# Fitting a nanobody to glycine cleavage system H protein 1

A protein surface that mixes charged groups, exposed backbone and nonpolar side chains poses a double problem. A binder must cover the nonpolar parts closely, yet replace the hydrogen bonds to water that the polar parts give up. Such a site, built from helices, strands and loops, lies on glycine cleavage system H protein 1 of Pseudomonas aeruginosa.

Target sequence: MSKLRFTTDHEWLRQDDDGLLTVGITAYAQDALGDVVFVQLPELGEHAAGSEVAVLESVKAASNILMPLDGEVVAINDALPDAPELVNQDPLGEAWFFRFRPADAGAWEKLLDQAAYDRLLNANADA

Starting nanobody: QVQLVESGGGLVQPGRSLRLSCAASGYTISLRAMAWYRQAPGKQRELVASIASSGGTYYADSVKGRFTISRDNGKNTVYLQMNSLKPEDTAVYYCNVILSAYWGQGTQVTVSS

Co-folded model of the target and the binder:
């Protein structure tokens, strides 16, 4: 299993076979949202980095998920709209959101590795 | 570079009002939920209010009816209007982009006679 990389928007990415990337949100992000009650997933096809690709709603907030890198969404997790609580229960596993083919294979190397993401979390939680 | 800058805090007497601002730069907030948190000394940081990208709002029970969150996407800014302030509202107030790692530095609100 490939290691995860991360964005500053609390997305995790996993590098899969065939150069595809699987995307979800981190355990930190689902905890910050609270109980998730609604998930809307992207349409298949091309999406620009920073564009709106998903909607998450919790009892405390509604926010967009932004496309992490330029690319083509090729698969979505159809289970999530029917069971949005999976986002809270298994954010790094069953609650993957979508899979996409990045336009630039080198963009993976610019994402945060686990150590960099952990430092980001520690800086935010600092008291 | 992304920055969130809180302002508007200060020392006020109970029953008075303050308006906090959180100006974002280097990041467009229109697609994201925004939140105000507060942290009193020795306490955990707690959610005070949030506003969805669509405009829906949420308030903690302790501030509901007294505080109002709003946003001005044209100014890339979120606000917290705090009315009828109480000593228990004393805290550092932080603004945050929900589902993002970006936090402000905080602004101190002290409510005391």
């Amino acid at each position: 299993m490939s290691k995860l990389r991360f964005t500053t928007d609390h997305e995790w990415l996993r590098q899969d076979d065939d150069g595809l990337l699987t995307v979800g949100i981190t355990a930190y992000a689902q905890d910050a949202l609270g109980d998730v009650v609604f998930v809307q997933l992207p349409e298949l096809g091309e999406h620009a980095a920073g564009s709106e690709v998903a909607v998450l709603e919790s009892v405390k907030a509604a926010s967009n998920i932004l496309m992490p890198l330029d690319g083509e969404v090729v698969a979505i997790n159809d289970a999530l709209p029917d069971a949005p609580e999976l986002v809270n229960q298994d954010p790094l596993g069953e609650a993957w959101f979508f899979r996409f083919r990045p336009a630039d294979a080198g963009a993976w190397e610019k994402l945060l590795d686990q150590a960099a993401y952990d430092r980001l979390l520690n800086a935010n939680a600092d008291a | 570079q992304v920055q969130l800058v809180e302002s508007g805090g200060g020392l006020v007497q109970p029953g008075r009002s303050l308006r906090l601002s959180c100006a974002a730069s280097g990041y467009t907030i229109s697609l994201r939920a925004m939140a105000w948190y507060r942290q009193a000394p020795g306490k955990q940081r707690e959610l005070v209010a949030s506003i969805a990208s669509s405009g829906g709002t949420y308030y903690a029970d302790s501030v509901k009816g007294r505080f109002t969150i709003s946003r001005d996407n044209g100014k890339n800014t979120v606000y917290l209007q705090m009315n009828s302030l109480k000593p228990e509202d004393t805290a550092v107030y932080y603004c945050n982009v929900i589902l993002s790692a970006y936090w402000g530095q905080g602004t101190q609100v002290t409510v005391s006679s």

Residues are numbered sequentially along each chain, not by an antibody scheme. All structures were modelled and all changes in binding estimated from them, with nothing tested by experiment.

In the starting model, Arg32 in the binder's CDR1 loop formed a salt bridge with target Asp9. The CDR2 loop lay along target residues 60 to 64, while CDR3 reached from target Leu33 to Thr8 and Leu120. Each step edited the running best, initially this design, and was compared with it.

## Step 1: Ser50Trp

Ser50Trp was predicted to weaken binding greatly. In CDR2, Ser50 had formed a hydrogen bond with the backbone of target Lys60, whereas the variant could not be placed reliably on the target. A serine lying so close to the opposing backbone probably left too little room for an indole ring. Ser50 was kept.

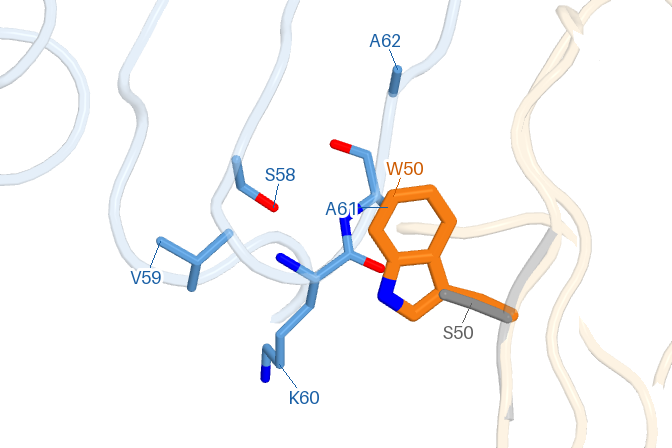
Ser50Trp laid onto the earlier design's pose near target Val59, Lys60 and Ala61, with the old side chain gray, the new one orange and target residues blue. Dashes in these pictures mark polar contacts in a single prediction; only those that persist from model to model count as bonds in the text.

## Step 2: Ala52Trp

With Ala52Trp in place, the binder was expected to bind about as well as before. Ala52, also in CDR2, had rested against target Ala62. Tryptophan spread over target Lys60, Ala61 and Ala62 and formed a hydrogen bond with the Lys60 backbone, while binder Ile98 gained contact with target Ala61. There was evidently room here, but the contacts did not explain why filling it brought no benefit. Ala52 stayed.

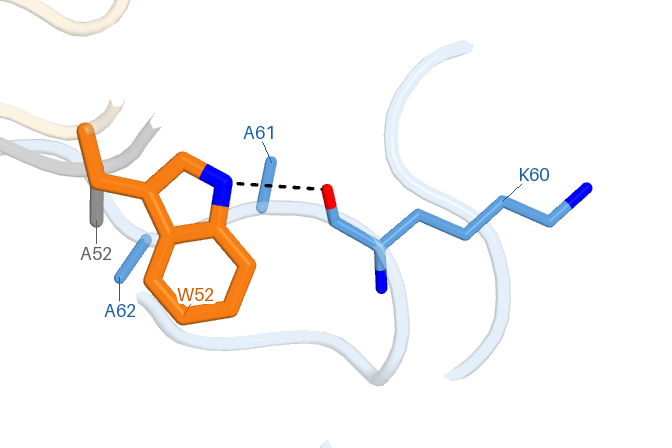
Ala52Trp beside target Lys60, Ala61 and Ala62.

## Step 3: Ala33Ser

For Ala33Ser the prediction was that binding deteriorated. Ala33 in CDR1 had packed against target Ser63 and bonded to it through its own backbone. The serine variant had no dependable bound structure. An added hydroxyl may have been costly to bury at this close contact, and the edit was dropped.

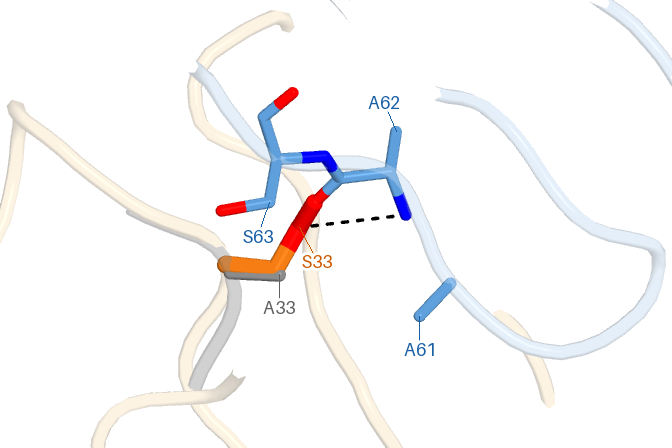
Ala33Ser beside target Ala61, Ala62 and Ser63.

## Step 4: Leu99Phe

The complex bearing Leu99Phe was predicted to be looser than that of the running best. Leu99 in CDR3 had lain against target Leu33 and Ser63, but with phenylalanine the binder's position became uncertain. Both side chains are nonpolar, so the likelier difficulty was the size and rigidity of the ring. Leucine remained.

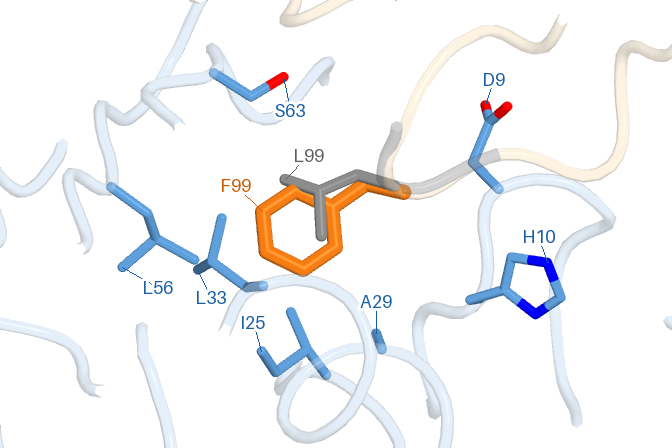
Leu99Phe among target His10, Ala29, Leu33 and Ser63.

## Step 5: Tyr27Thr, Arg32His and Tyr58Leu

Together, Tyr27Thr, Arg32His and Tyr58Leu weakened predicted binding. In CDR1, Tyr27 had formed a hydrogen bond with target Asp9. Arg32 had paired with the same aspartate, bonded to target Ser63 and the Asn64 backbone, and touched target Leu66. Tyr58 in CDR2 had covered target Lys60.

No convincing complex emerged. Histidine is shorter than arginine and usually uncharged, so loss of the salt bridge was a plausible cause, but the edits could not be separated. None was kept.

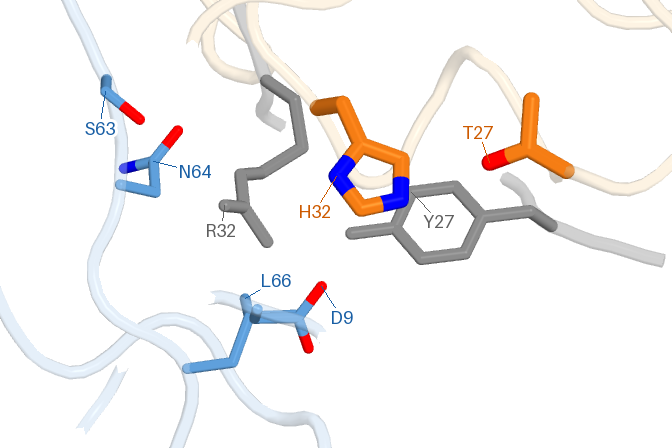
Arg32His and Tyr27Thr near target Asp9, Ser63, Asn64 and Leu66.

## Step 6: Leu31Arg, Ser53Asn and Ile98Phe

With Leu31Arg, Ser53Asn and Ile98Phe in place, the binder was expected to bind far better. In CDR3, Ile98 had only grazed target Leu33, Ala61 and Ser63, whereas the longer phenylalanine packed against them. In CDR1, Leu31 had sat loosely near target Gly50, Glu52, Asn64 and Leu66, and Arg31 now bonded to Asn64 through its backbone. In CDR2, Asn53 gave up serine's hydrogen bond to target Asn64 and merely skirted it and Glu52.

Nearby bonds shifted too. Binder Arg32 gained a hydrogen bond to target Asn64 and lost its bond to Ser63. The backbone bonds from binder Ala33 to target Ser63 and from binder Ala101 to target Asn124 disappeared. Fuller nonpolar packing may have outweighed these losses, although no single edit could be credited. All three were carried into the new running best.

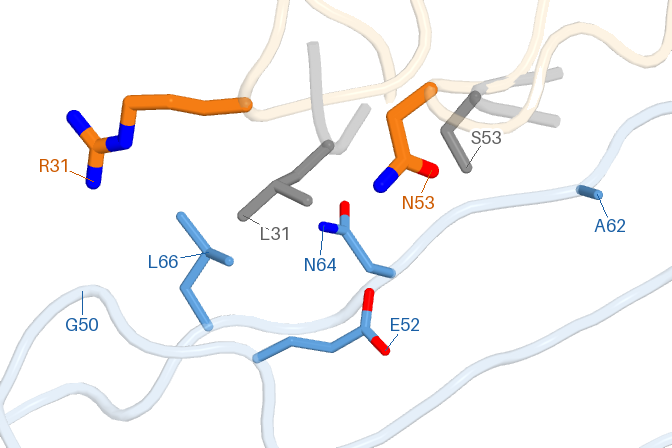
Leu31Arg and Ser53Asn near target Gly50, Glu52, Asn64 and Leu66.

## Step 7: Ala33Ser

On this new background, the estimate for Ala33Ser was a steep fall in binding. Where alanine had packed against target Ser63, serine formed a hydrogen bond with the backbone of target Ala62. Meanwhile binder Arg31 and Arg32 lost their bonds to target Asn64, and Arg32 left target Leu66. Accommodating the hydroxyl seemed to disturb its CDR1 neighbors, costing more than the new bond supplied. Ala33 was retained.

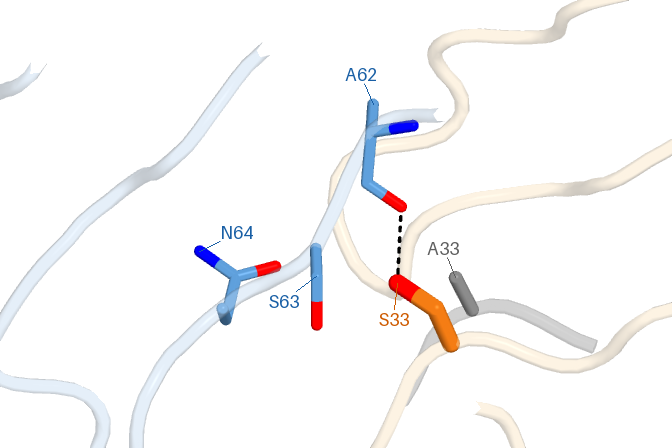
Ala33Ser beside target Ala62, Ser63 and Asn64.

## Step 8: Arg31Tyr

The complex with Arg31Tyr was predicted to be much looser than that of the running best, and its geometry was unresolved. Arg31 had bonded to target Asn64 through backbone atoms, which tyrosine also has, so that contact did not explain the result. Arginine's flexibility, or its charge near target Glu52, may have mattered. It stayed in place.

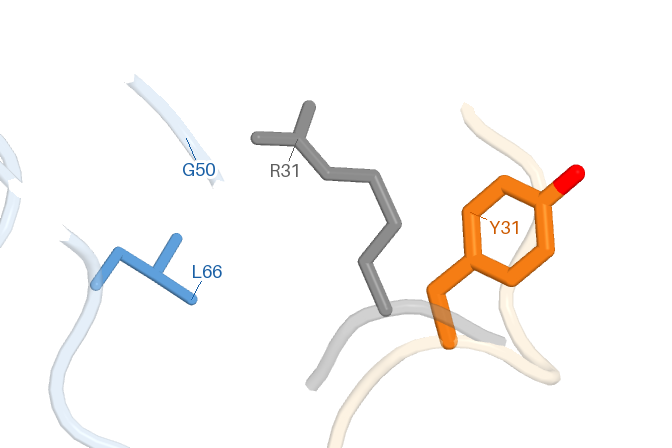
Arg31Tyr near target Gly50 and Leu66.

## Step 9: Phe98Pro

Phe98Pro was predicted to weaken binding sharply, and no reliable arrangement of the partners was found. Proline is too short to replace a phenyl ring against target Leu33, Ala61 and Ser63. It also restricts the backbone and could have reshaped CDR3. Phe98 was kept.

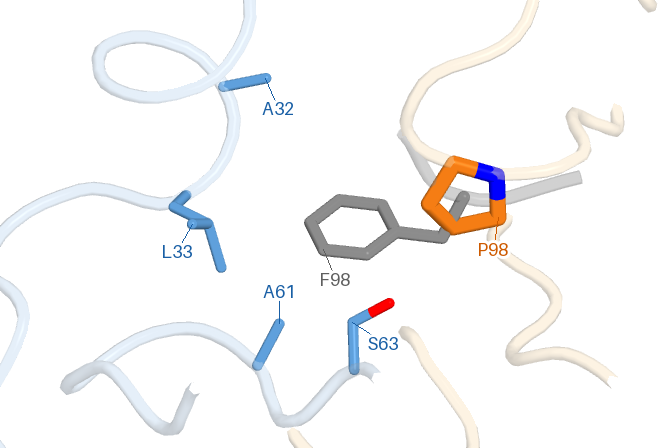
Phe98Pro laid onto the earlier design's pose, near target Leu33, Ala61 and Ser63.

## Step 10: Arg31Thr, Ala33Phe and Leu99Tyr

With Arg31Thr, Ala33Phe and Leu99Tyr in place, the binder was expected to bind far worse, and it had no settled position on the target. Threonine removed the charge from the residue bonded to target Asn64. Large rings replaced both the methyl group against target Ser63 and the leucine against target Ala29 and Leu33. Crowding was a reasonable explanation, though the blame could not be apportioned. All three edits were discarded.

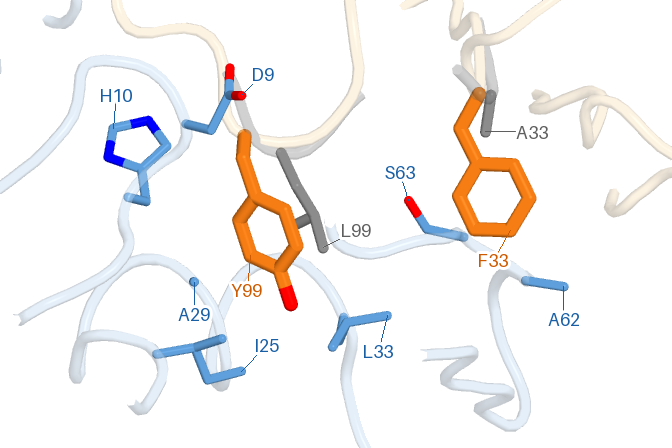
Leu99Tyr and Ala33Phe laid onto the earlier design's pose, near target Ala29, Leu33, Ala62 and Ser63.

## Step 11: Ala101Pro

The computed verdict on Ala101Pro was a large loss of binding. Ala101 in CDR3 had packed against target Thr8 and Leu120 and formed a backbone-to-backbone hydrogen bond with Thr8. Proline lacks an amide hydrogen and limits backbone rotation, either of which might have spoiled that pairing. The variant gave no trustworthy complex and was set aside.

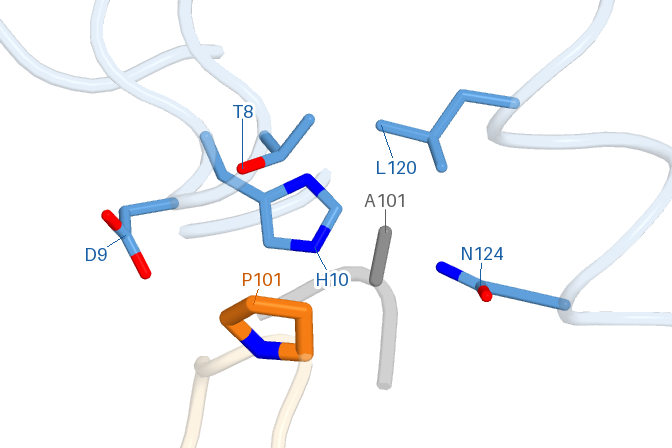
Ala101Pro near target Thr8, Leu120 and Asn124.

## Step 12: Tyr102Phe

The complex bearing Tyr102Phe was predicted to be tighter than that of the running best. Tyr102 in CDR3 had formed a hydrogen bond with target Thr8, whereas phenylalanine only brushed target Thr8 and Asp9. The contacts alone did not account for the gain. A hydroxyl must shed water to enter an interface, and perhaps this one did not repay that cost. Phe102 joined the running best.

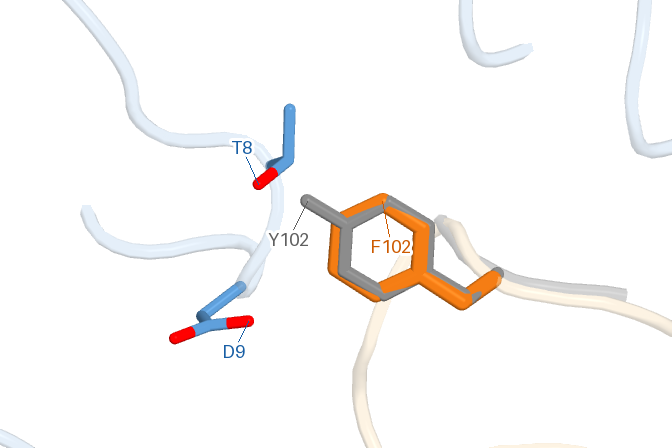
Tyr102Phe beside target Thr8 and Asp9.

## Step 13: Leu99Ile

Leu99Ile greatly weakened predicted binding, leaving the binder's placement in doubt. Leu99 had by now settled against target Ala29, Ala32, Leu33 and Ser63. Isoleucine has the same atoms but branches closer to the backbone. Together with the phenylalanine result in step 4, this suggested that the position depended on leucine's particular shape. Leu99 stayed.

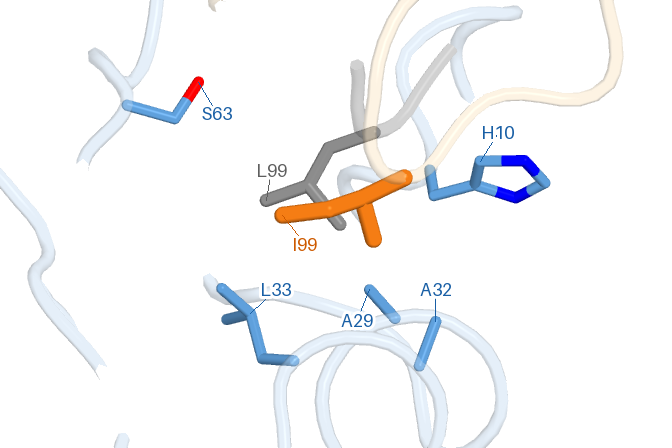
Leu99Ile among target Ala29, Ala32, Leu33 and Ser63.

## Step 14: Phe98Tyr

With Phe98Tyr in place, the binder was expected to bind much less well, and no bound structure could be assigned with assurance. Tyrosine preserved the ring that had lain against target Leu33, Ala61 and Ser63, but tipped it with a hydroxyl. That group probably lacked either space or a bonding partner on this largely nonpolar patch. The edit was not adopted.

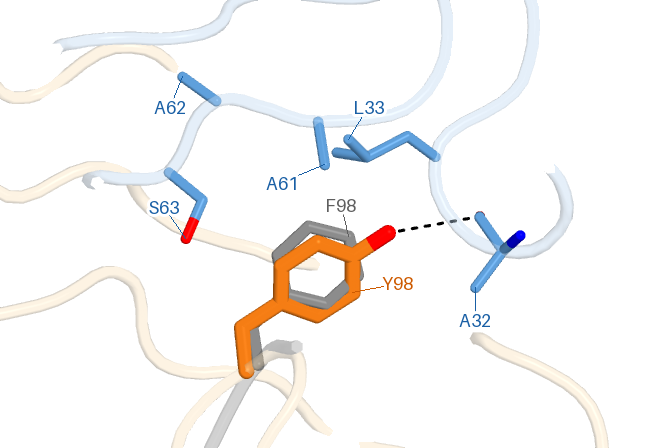
Phe98Tyr among target Ala32, Leu33, Ala61 and Ser63.

## Step 15: Ser100Asn

For Ser100Asn the forecast was that binding deteriorated severely. Ser100 in CDR3 had fitted against target Asp9, while the variant's position was indeterminate. Asparagine is also polar, but its larger amide may have crowded the aspartate that served as binder Arg32's salt bridge partner. Serine was retained.

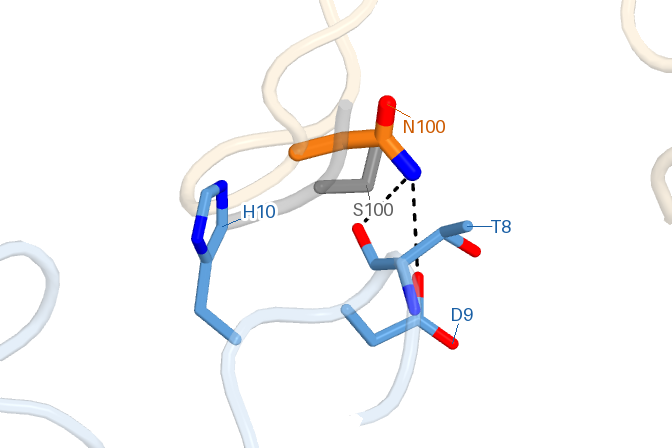
Ser100Asn beside target Thr8, Asp9 and His10.

## Step 16: Phe102Asn

The complex with Phe102Asn was predicted to be far looser than that of the running best, with no well-defined geometry. Phe102's light contact with target Thr8 and Asp9 hardly explained so large an effect. The ring may have supported the shape of CDR3, and a dislike of polar groups here would also fit the tyrosine comparison. Phe102 remained.

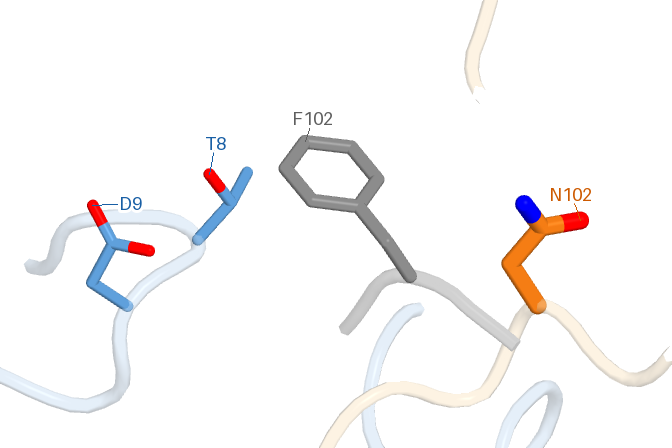
Phe102Asn beside target Thr8 and Asp9.

## Step 17: Asn53Ser, Ala101Gly and Phe102Tyr

Asn53Ser, Ala101Gly and Phe102Tyr together were predicted to weaken binding greatly, and the variant did not dock convincingly. Asn53, which in the running best bonded to target Glu52, reverted to the shorter serine. Glycine removed the methyl group facing target Thr8 and Leu120 and made the backbone more flexible. Tyrosine, already less favorable in step 12, returned beside target Thr8. Any of these could have contributed, and none was carried forward.

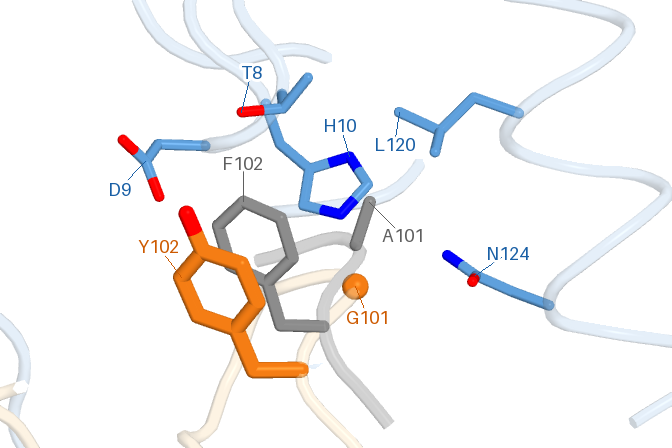
Ala101Gly and Phe102Tyr near target Thr8, Asp9 and Leu120.

## Step 18: Ala101Val

With Ala101Val in place, the binder was expected to bind better. Valine kept alanine's backbone pairing with target Thr8 and its packing against Thr8 and Leu120, and restored the backbone bond to target Asn124. Binder Ser100 regained a backbone bond to target His10, and binder Phe102 closed onto Thr8, although framework Tyr94 lost contact with target Ala127. A slightly larger nonpolar side chain that, unlike proline, kept its amide hydrogen seemed to seat this stretch of CDR3 more fully. The edit was kept.

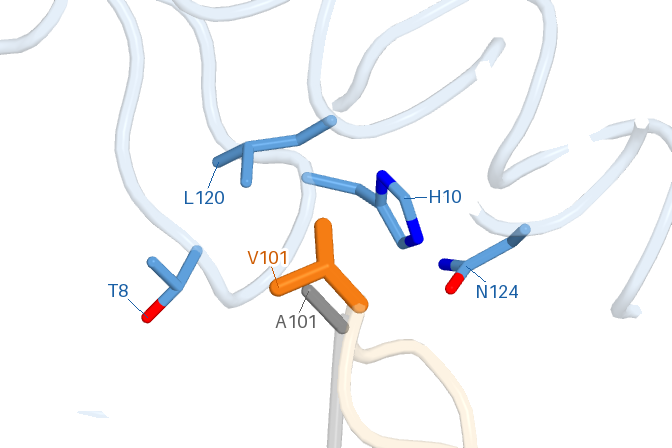
Ala101Val near target Thr8, His10, Leu120 and Asn124.

## The resulting design

The best design overall carried Leu31Arg, Ser53Asn, Ile98Phe, Ala101Val and Tyr102Phe. It was predicted to bind far better than the starting nanobody, through an interface modelled with confidence.

Final sequence: QVQLVESGGGLVQPGRSLRLSCAASGYTISRRAMAWYRQAPGKQRELVASIANSGGTYYADSVKGRFTISRDNGKNTVYLQMNSLKPEDTAVYYCNVFLSVFWGQGTQVTVSS

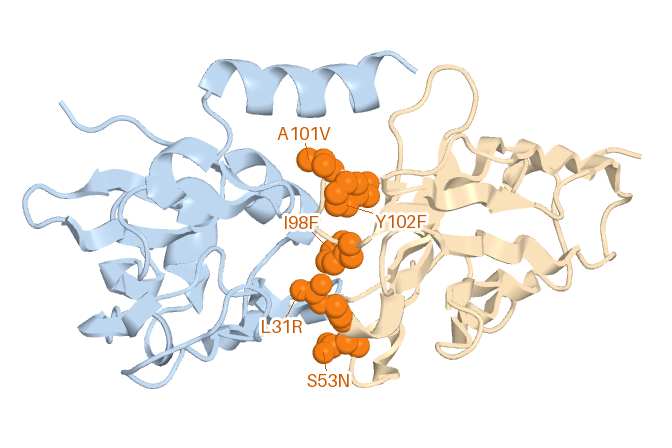
The whole final complex, with the target pale blue, the binder pale orange and the side chains that differ from the start as orange spheres.

## What the predictions favored for this target

The predictions favored closely fitted nonpolar side chains in CDR3. Binder Phe98 covered target Leu33, Ala61 and Ser63, and binder Leu99 met target Ala29, Ala32 and Leu33. Further along, a small polar Ser100, a compact nonpolar Val101 and a plain aromatic Phe102 accompanied backbone bonds to target His10, Thr8 and Asn124. Framework Trp103 also rested on target Asn124.

In CDR1, the favored design presented long, positively charged side chains. Arg31 bonded to target Asn64 and the Gly50 backbone, and Arg32 paired with target Asp9, although Arg32 was never changed alone. Next to them, alanine suited the close approach to target Ser63. In CDR2, Tyr58 covered target Val59 and Lys60, position 52 tolerated bulk without gaining from it, and the separate value of Asn53 remained unknown.

The predictions argued against an added hydroxyl at binder positions 33, 98 and 102, proline at 98 and 101, and tyrosine at 31. They also disfavored tryptophan at 50, asparagine at 100 and 102, and isoleucine or phenylalanine at 99. Across these models, the fit of a side chain appeared to matter more than the chance of another hydrogen bond.